# Pairing a minibinder with the strand edges of an oxidoreductase

An exposed β-strand offers backbone amides and carbonyls that water already satisfies quite well. A binder has to replace that water with well-aligned hydrogen bonds while fitting its side chains to the surrounding surface. This site, on a TIGR03619 family F420-dependent LLM class oxidoreductase from Streptomycetaceae, combines such strands with a nonpolar helix face and a threonine-rich loop.

The target sequence, possibly a single domain of the enzyme: MDAFVALGAIAQATTTLQIGTAVVLVTERDPIVTAKEVASVDVLSGGRMNFGVGPGWINQEMRNHGTDPDDRWAVMRERVQAMQQVWTRDIASYHGDFVDFDRITSWPKPVQKPYPPVLVAGNGPNVAKRVIAYGDEWIPMVRPGVLDQIAEFKKTARKPGSDQPICCARQQWAGPPN

The starting minibinder, 75 residues long: FQEYVMFRRKLKNKDDDEEPEPYPIRINLGGDFKSEGKRDVWEKIIKFFKKFNNPDSDIEELVKEAEKIFRFIER

All structures and binding effects here are model predictions, and experiments might show something different.

At the start, the binder's first strand pairs with target Gln18, Gly20 and Ala22, and its second with target Gln172 and Ala174. Its first helix lies against the target's N-terminal helix and the following loop. Each trial mutates the baseline, meaning the best design so far.

## Trial 1: Arg26Ser/Trp42Leu

Arg26Ser/Trp42Leu ranks lower than the starting design. On the binder's second strand, Arg26 hydrogen-bonds to target Ala22 and Gln171 and pairs its backbone with Gln172 and Ala174, whereas serine only grazes that region. In the first helix, Trp42 rests on target Met1 and Ala6, and leucine keeps just Met1. Either loss could be responsible.

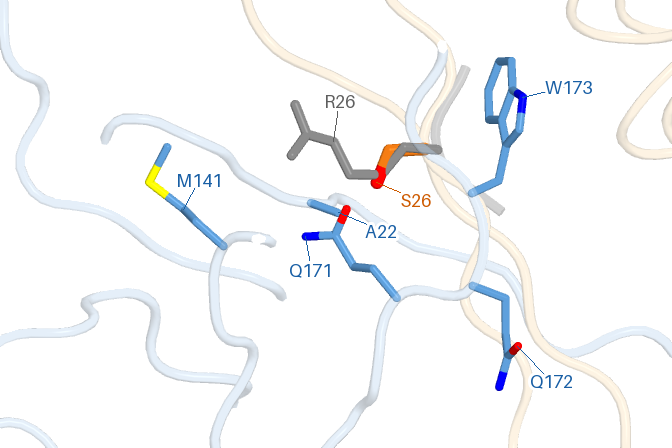
Arg26Ser near target Ala22, Gln171 and Trp173, with the old side chain in gray, the new one in orange and target residues in blue. Here and below, any dashes link polar atoms that lie close in one sampled model; the description keeps to bonds found in a majority of the models.

## Trial 2: Trp42Gln

With Trp42Gln alone, the modelled interaction gets weaker. Glutamine makes no lasting contact where tryptophan covered target Met1 and Ala6, and the binder's second strand loses hydrogen bonds to target Gln171 and Gln172. A flexible polar amide is probably a poor substitute for a broad ring on this nonpolar patch.

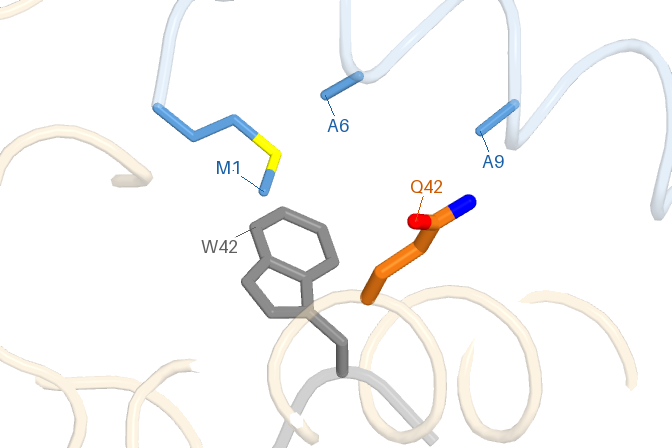
Trp42Gln beside target Met1, Ala6 and Ala9.

## Trial 3: Phe7Leu/Arg8Ala

The first-strand pair Phe7Leu/Arg8Ala underperforms in silico. Position 7 trades target Leu17 for Ile10. Alanine at position 8 preserves backbone pairing with target Gln18 but gives up arginine's salt bridge to Glu137 and hydrogen bond to Asn50. The whole binder also shifts, and the cost cannot be assigned to one mutation.

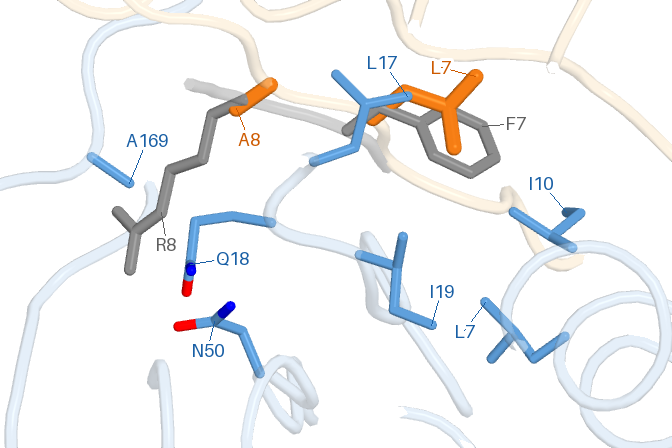
Phe7Leu/Arg8Ala among target Ile10, Leu17, Gln18 and Asn50.

## Trial 4: Arg75Gln

Arg75Gln leaves the ranking essentially unchanged. The binder's C-terminal arginine only brushes target Asn178, and glutamine finds no stable partner, so the charge here seems to matter little. The starting design remains the baseline.

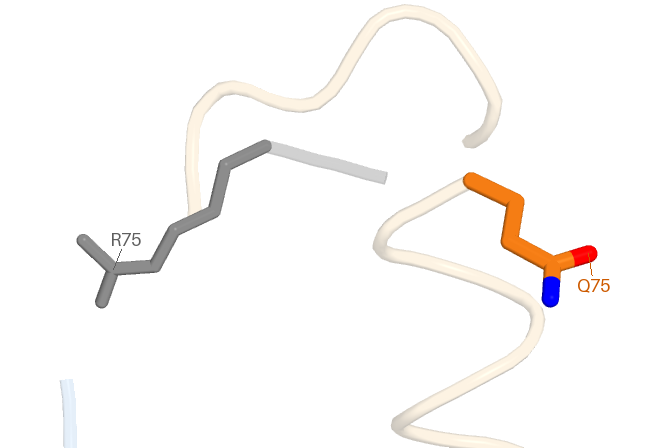
Arg75Gln, with the old binder overlaid on the new pose and no target residue close enough to draw.

## Trial 5: Pro24Asp

The predicted effect of Pro24Asp is positive. Proline, in the second strand, sits against target Ala169, Arg170 and Gln171. Aspartate keeps the backbone pairing with target Gln172 and adds a hydrogen bond to the backbone of Arg170. Proline lacks an amide hydrogen, so replacing it plausibly helps the strand pair, and the benefit may owe little to the new charge. This design becomes the baseline.

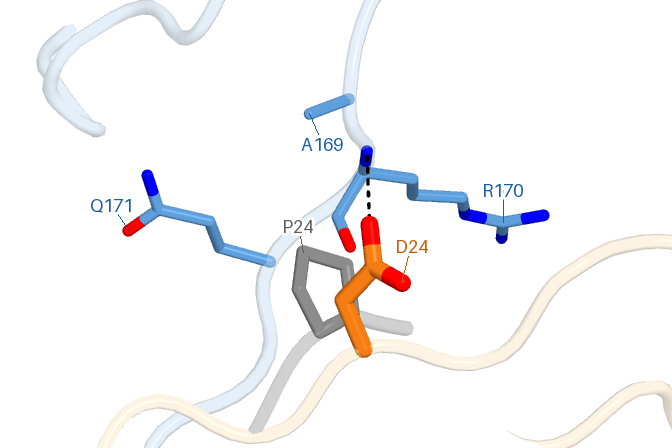
Pro24Asp alongside target Ala169, Arg170 and Gln171.

## Trial 6: Trp42Phe

Trp42Phe ranks far lower than the new baseline. Phenylalanine still touches target Met1 and Ala6 and even adds Ala9, although binder Phe7 loses target Leu7 and binder Glu74 loses target Asn178. The local contacts do not explain so large a drop. Perhaps the bigger indole fills the space between the helices better.

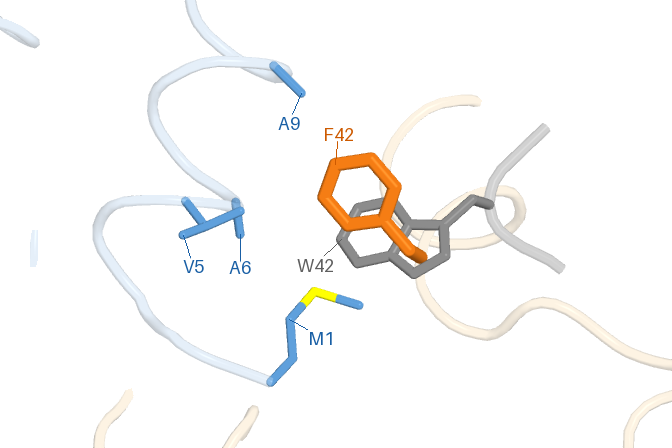
Trp42Phe facing target Met1, Val5, Ala6 and Ala9.

## Trial 7: Tyr4Phe/Phe49Ala

Together, Tyr4Phe/Phe49Ala outperform the baseline in silico. Without its hydroxyl, the first-strand ring at position 4 settles against target Ala22 and Trp173, and backbone pairing extends from Ala22 to Val23. In the first helix, Ala49 only skims the surface where phenylalanine leaned on target Ile10. The new contacts make position 4 a tempting explanation, but neither mutation is tested alone. Both are carried forward.

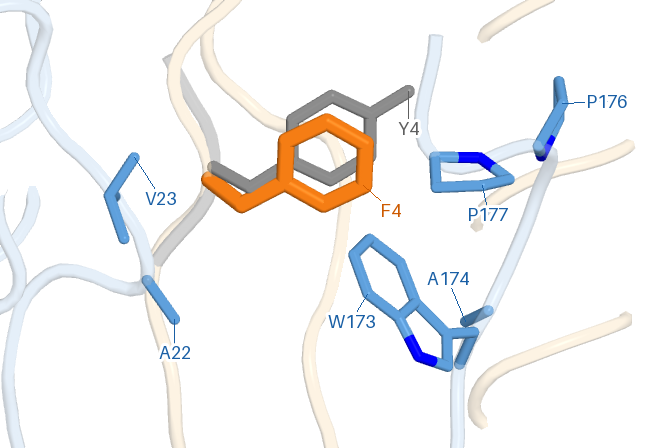
Tyr4Phe near target Ala22, Val23 and Trp173.

## Trial 8: Arg26Gln

Arg26Gln is expected to reduce affinity. Glutamine retains the strand pairing and hydrogen-bonds to target Gln171, but loses arginine's bonds to the backbones of Ala22 and Pro140 and its contact with Ile139. The binder's N-terminal segment also sheds hydrogen bonds. Arginine's length and multiple donors may suit these backbone carbonyls better.

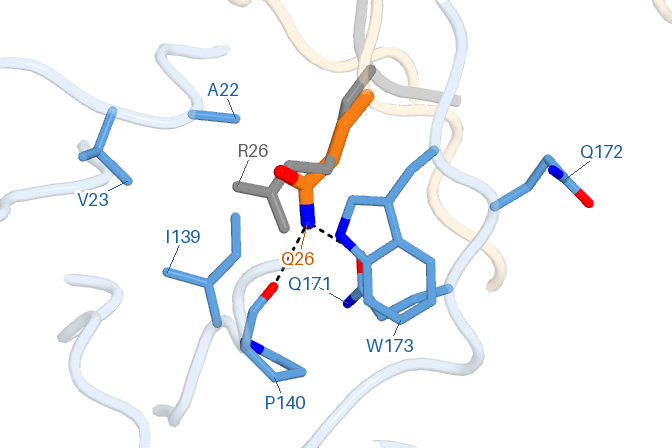
Arg26Gln among target Ala22, Ile139, Pro140 and Gln171.

## Trial 9: Glu67Tyr

The modelled interaction weakens with Glu67Tyr, in the binder's second helix. Glutamate lies against target Ala174, while tyrosine holds no consistent contact, and binder Glu36 loses its hydrogen bond to target Met1. The ring apparently adds bulk without finding a surface to cover.

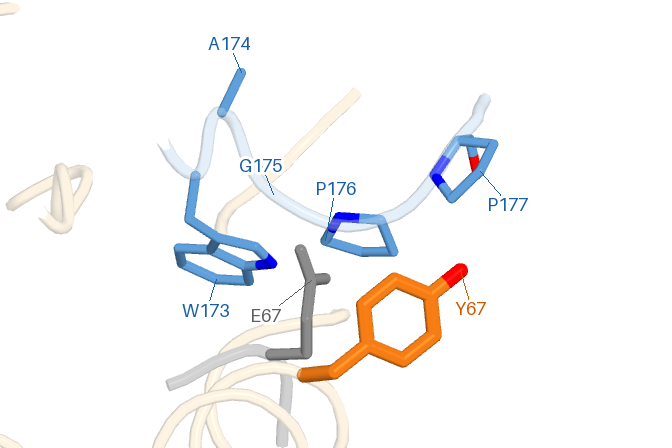
Glu67Tyr near the target stretch from Trp173 to Pro177.

## Trial 10: Phe1Ser

Phe1Ser ranks higher. Phenylalanine hydrogen-bonds to target Glu61 through its backbone, whereas serine can use its hydroxyl, a natural partner for a carboxylate. Nearby, binder Gln2 gains contact with target Trp57, and binder Glu3 no longer sits close to the like charge of target Asp2. A small polar residue may let the whole terminus settle more comfortably. Ser1 joins the baseline.

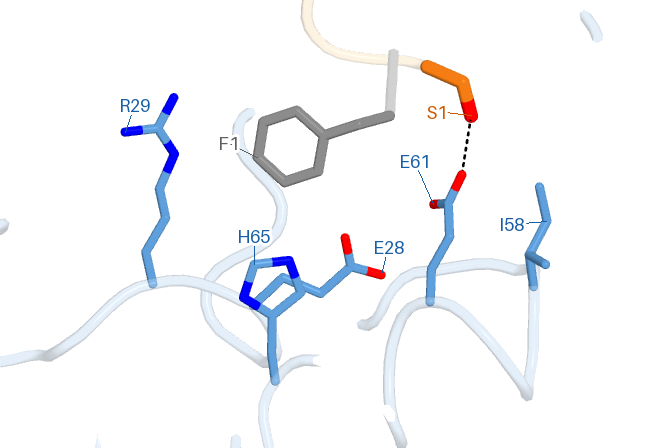
Phe1Ser beside target Glu28, Arg29 and Glu61.

## Trial 11: Met6Arg/Trp42Phe

For Met6Arg/Trp42Phe, the predicted effect is strongly negative. Arginine maintains the first strand's pairing with target Gly20 and exchanges methionine's contact with Asn50 for Thr21 and Leu119. That brings a charge to a largely nonpolar spot with no salt bridge to offset it. Phenylalanine at position 42 loses target Ile10, which tryptophan reaches in this baseline. Both changes could contribute.

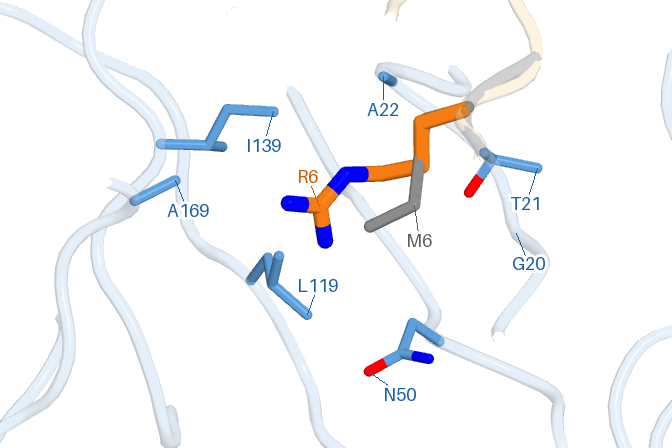
Met6Arg among target Gly20, Thr21, Ala22, Asn50 and Leu119.

## Trial 12: Trp42Phe

On its own, Trp42Phe underperforms the same baseline in silico. The smaller ring again covers target Met1, Ala6 and Ala9 but misses Ile10, consistent with a patch that favors tryptophan's size. The decline is milder than in trial 11, suggesting that Met6Arg carries an additional cost there.

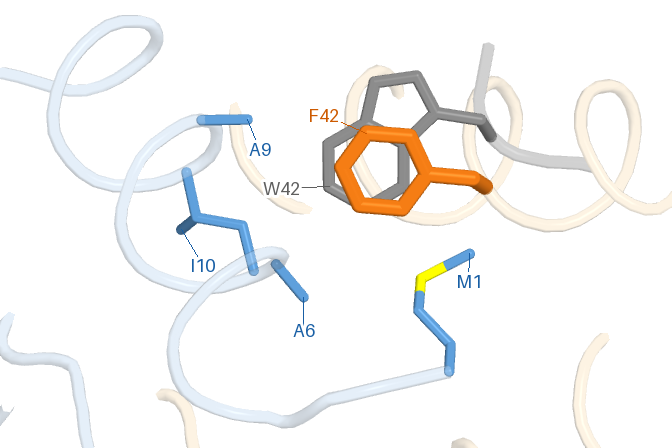
Trp42Phe against target Met1, Ala6, Ala9 and Ile10.

## Trial 13: Arg26Gln

Repeated on the baseline containing Ser1, Arg26Gln again ranks lower. This time glutamine keeps target Ile139 and the hydrogen bond to Pro140, but still swaps the bond to Ala22 for one to Gln171. As in trial 8, binder Glu3 loses its bond to the backbone of target Leu25, so part of the cost may arise away from the mutation.

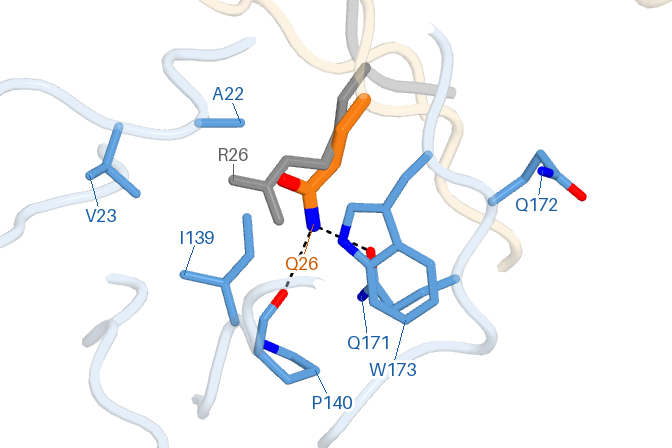
Arg26Gln with target Ala22, Pro140, Gln171 and Trp173.

## Trial 14: Val5Ile/Phe33Ser

Val5Ile/Phe33Ser makes the modelled interaction weaker. Isoleucine in the first strand touches target Ala3 and Leu7 just as valine does, and loop position 33 has no persistent target contact before or after. Binder Gln2 slips off target Trp57, but the mutated sites themselves offer no clear explanation.

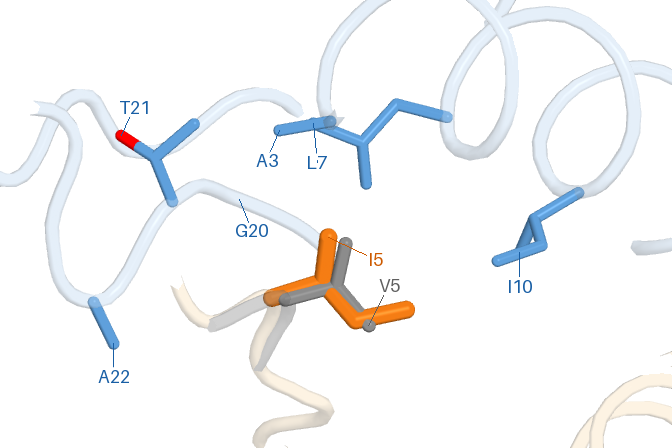
Val5Ile next to target Ala3, Leu7 and Ile10.

## Trial 15: Asn53Ala

A reduction in affinity is expected from Asn53Ala. From the binder's first helix, asparagine hydrogen-bonds to the backbone of target Thr15, Thr16 and Leu17 and to both threonine side chains. Alanine retains only nonpolar contact with Leu17, so the loss of this polar network is the likely cause.

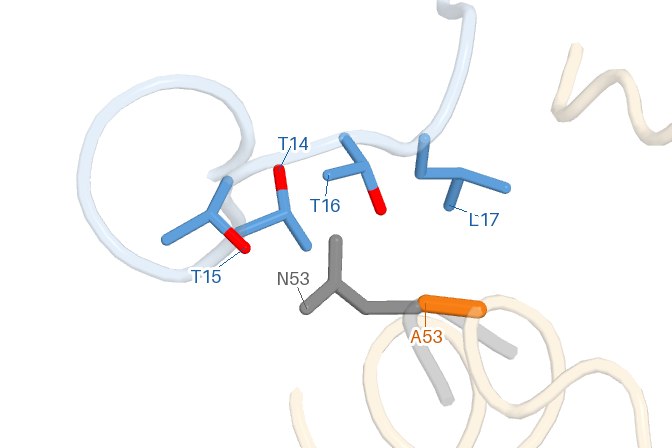
Asn53Ala at the target loop from Thr14 to Leu17.

## Trial 16: Phe33Ser

Phe33Ser by itself has a negative predicted effect. Neither side chain engages the target, yet binder Leu29 loses its backbone pairing with target Met1, and binder Gln2 again leaves target Trp57. Phenylalanine may support the shape of the binder's own loop. This mutation could account for trial 14, leaving the effect of Val5Ile unresolved.

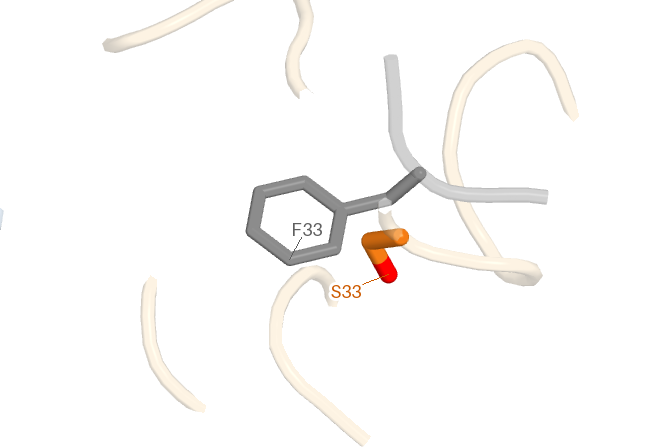
Phe33Ser, with no target residue near enough to be shown.

## Trial 17: Arg26Gln/Asn53Asp

Arg26Gln/Asn53Asp ranks below the baseline. Aspartate reproduces asparagine's hydrogen bonds to the target loop and adds one from its own backbone to Thr16. Glutamine bonds to target Gln171 and Trp173 in place of the Ala22 and Pro140 backbones. Since Arg26Gln alone also ranks lower, this result need not count against aspartate.

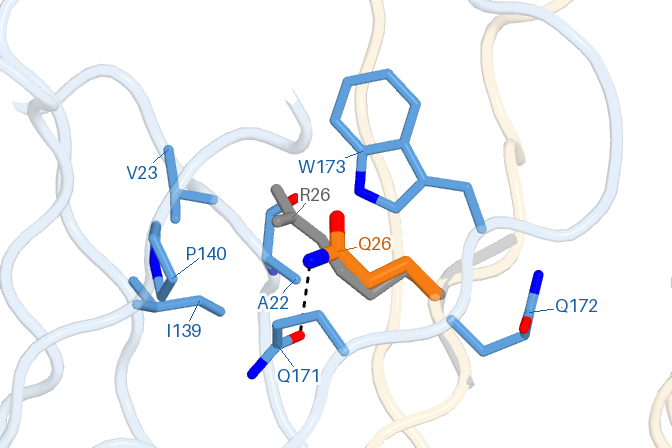
Arg26Gln surrounded by target Ala22, Pro140, Gln171 and Trp173.

## Trial 18: Arg26Gln/Glu61Asp

Arg26Gln/Glu61Asp performs about as well as the baseline in silico and is not carried forward. Glutamine again bonds to target Gln171 instead of Ala22 and Pro140, although binder Glu3 now keeps its bond to target Leu25. The binder's own position 61, in the second helix, makes no sustained target contact with either acid. Glu61Asp may offset the cost of Arg26Gln indirectly, but the contacts do not show how.

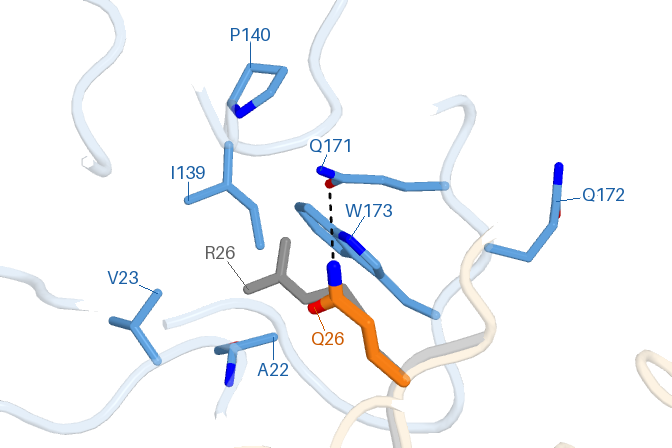
Arg26Gln near target Ala22, Ile139, Gln171 and Gln172.

## The resulting design

The best design is the one from trial 10, carrying Phe1Ser/Tyr4Phe/Pro24Asp/Phe49Ala. It ranks far higher than the start, and its interface is predicted with confidence.

Its sequence: SQEFVMFRRKLKNKDDDEEPEPYDIRINLGGDFKSEGKRDVWEKIIKFAKKFNNPDSDIEELVKEAEKIFRFIER

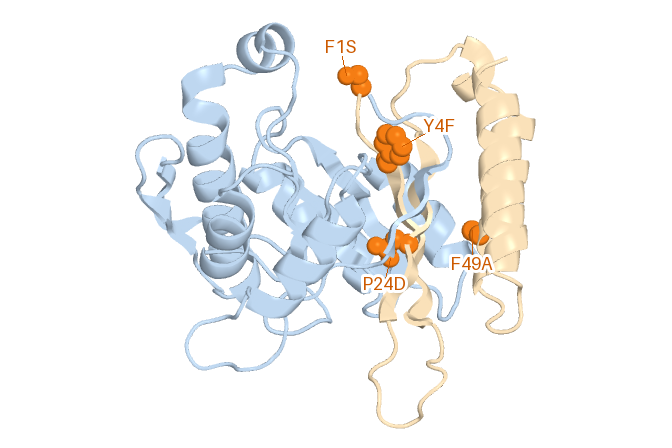
The final complex, with the target in pale blue, the binder in pale orange and side chains that differ from the start as orange spheres.

## What this target wants from a binder

The predictions favor backbone pairing along both target strands. Binder Phe4, Met6 and Arg8 pair with target Ala22, Gly20 and Gln18, while binder Pro22, Asp24 and Arg26 follow target Arg170, Gln172 and Ala174. The favored first strand has nonpolar side chains from positions 4 to 7, flanked by salt bridges from Glu3 to target Arg29 and from Arg8 to target Glu137. On the second strand, position 24 does better with aspartate than proline, probably because its backbone can donate a hydrogen bond.

Among side chains, the clearest predicted preference is for tryptophan at position 42, spread across target Met1, Ala6, Ala9 and Ile10. Position 26 favors arginine reaching the target's backbone carbonyls, with glutamine drawing level only alongside Glu61Asp. Position 53 favors a short hydrogen-bonding group for the threonine loop, and position 1 a small polar residue beside target Glu61. A large ring at position 49 appears dispensable, at least together with Phe4.

The same predictions argue against shrinking Trp42, even to another aromatic residue, stripping the polar group from position 53, placing tyrosine at 67 and, probably, putting arginine at 6. They also favor keeping Phe33, which seems to support the interface without being part of it.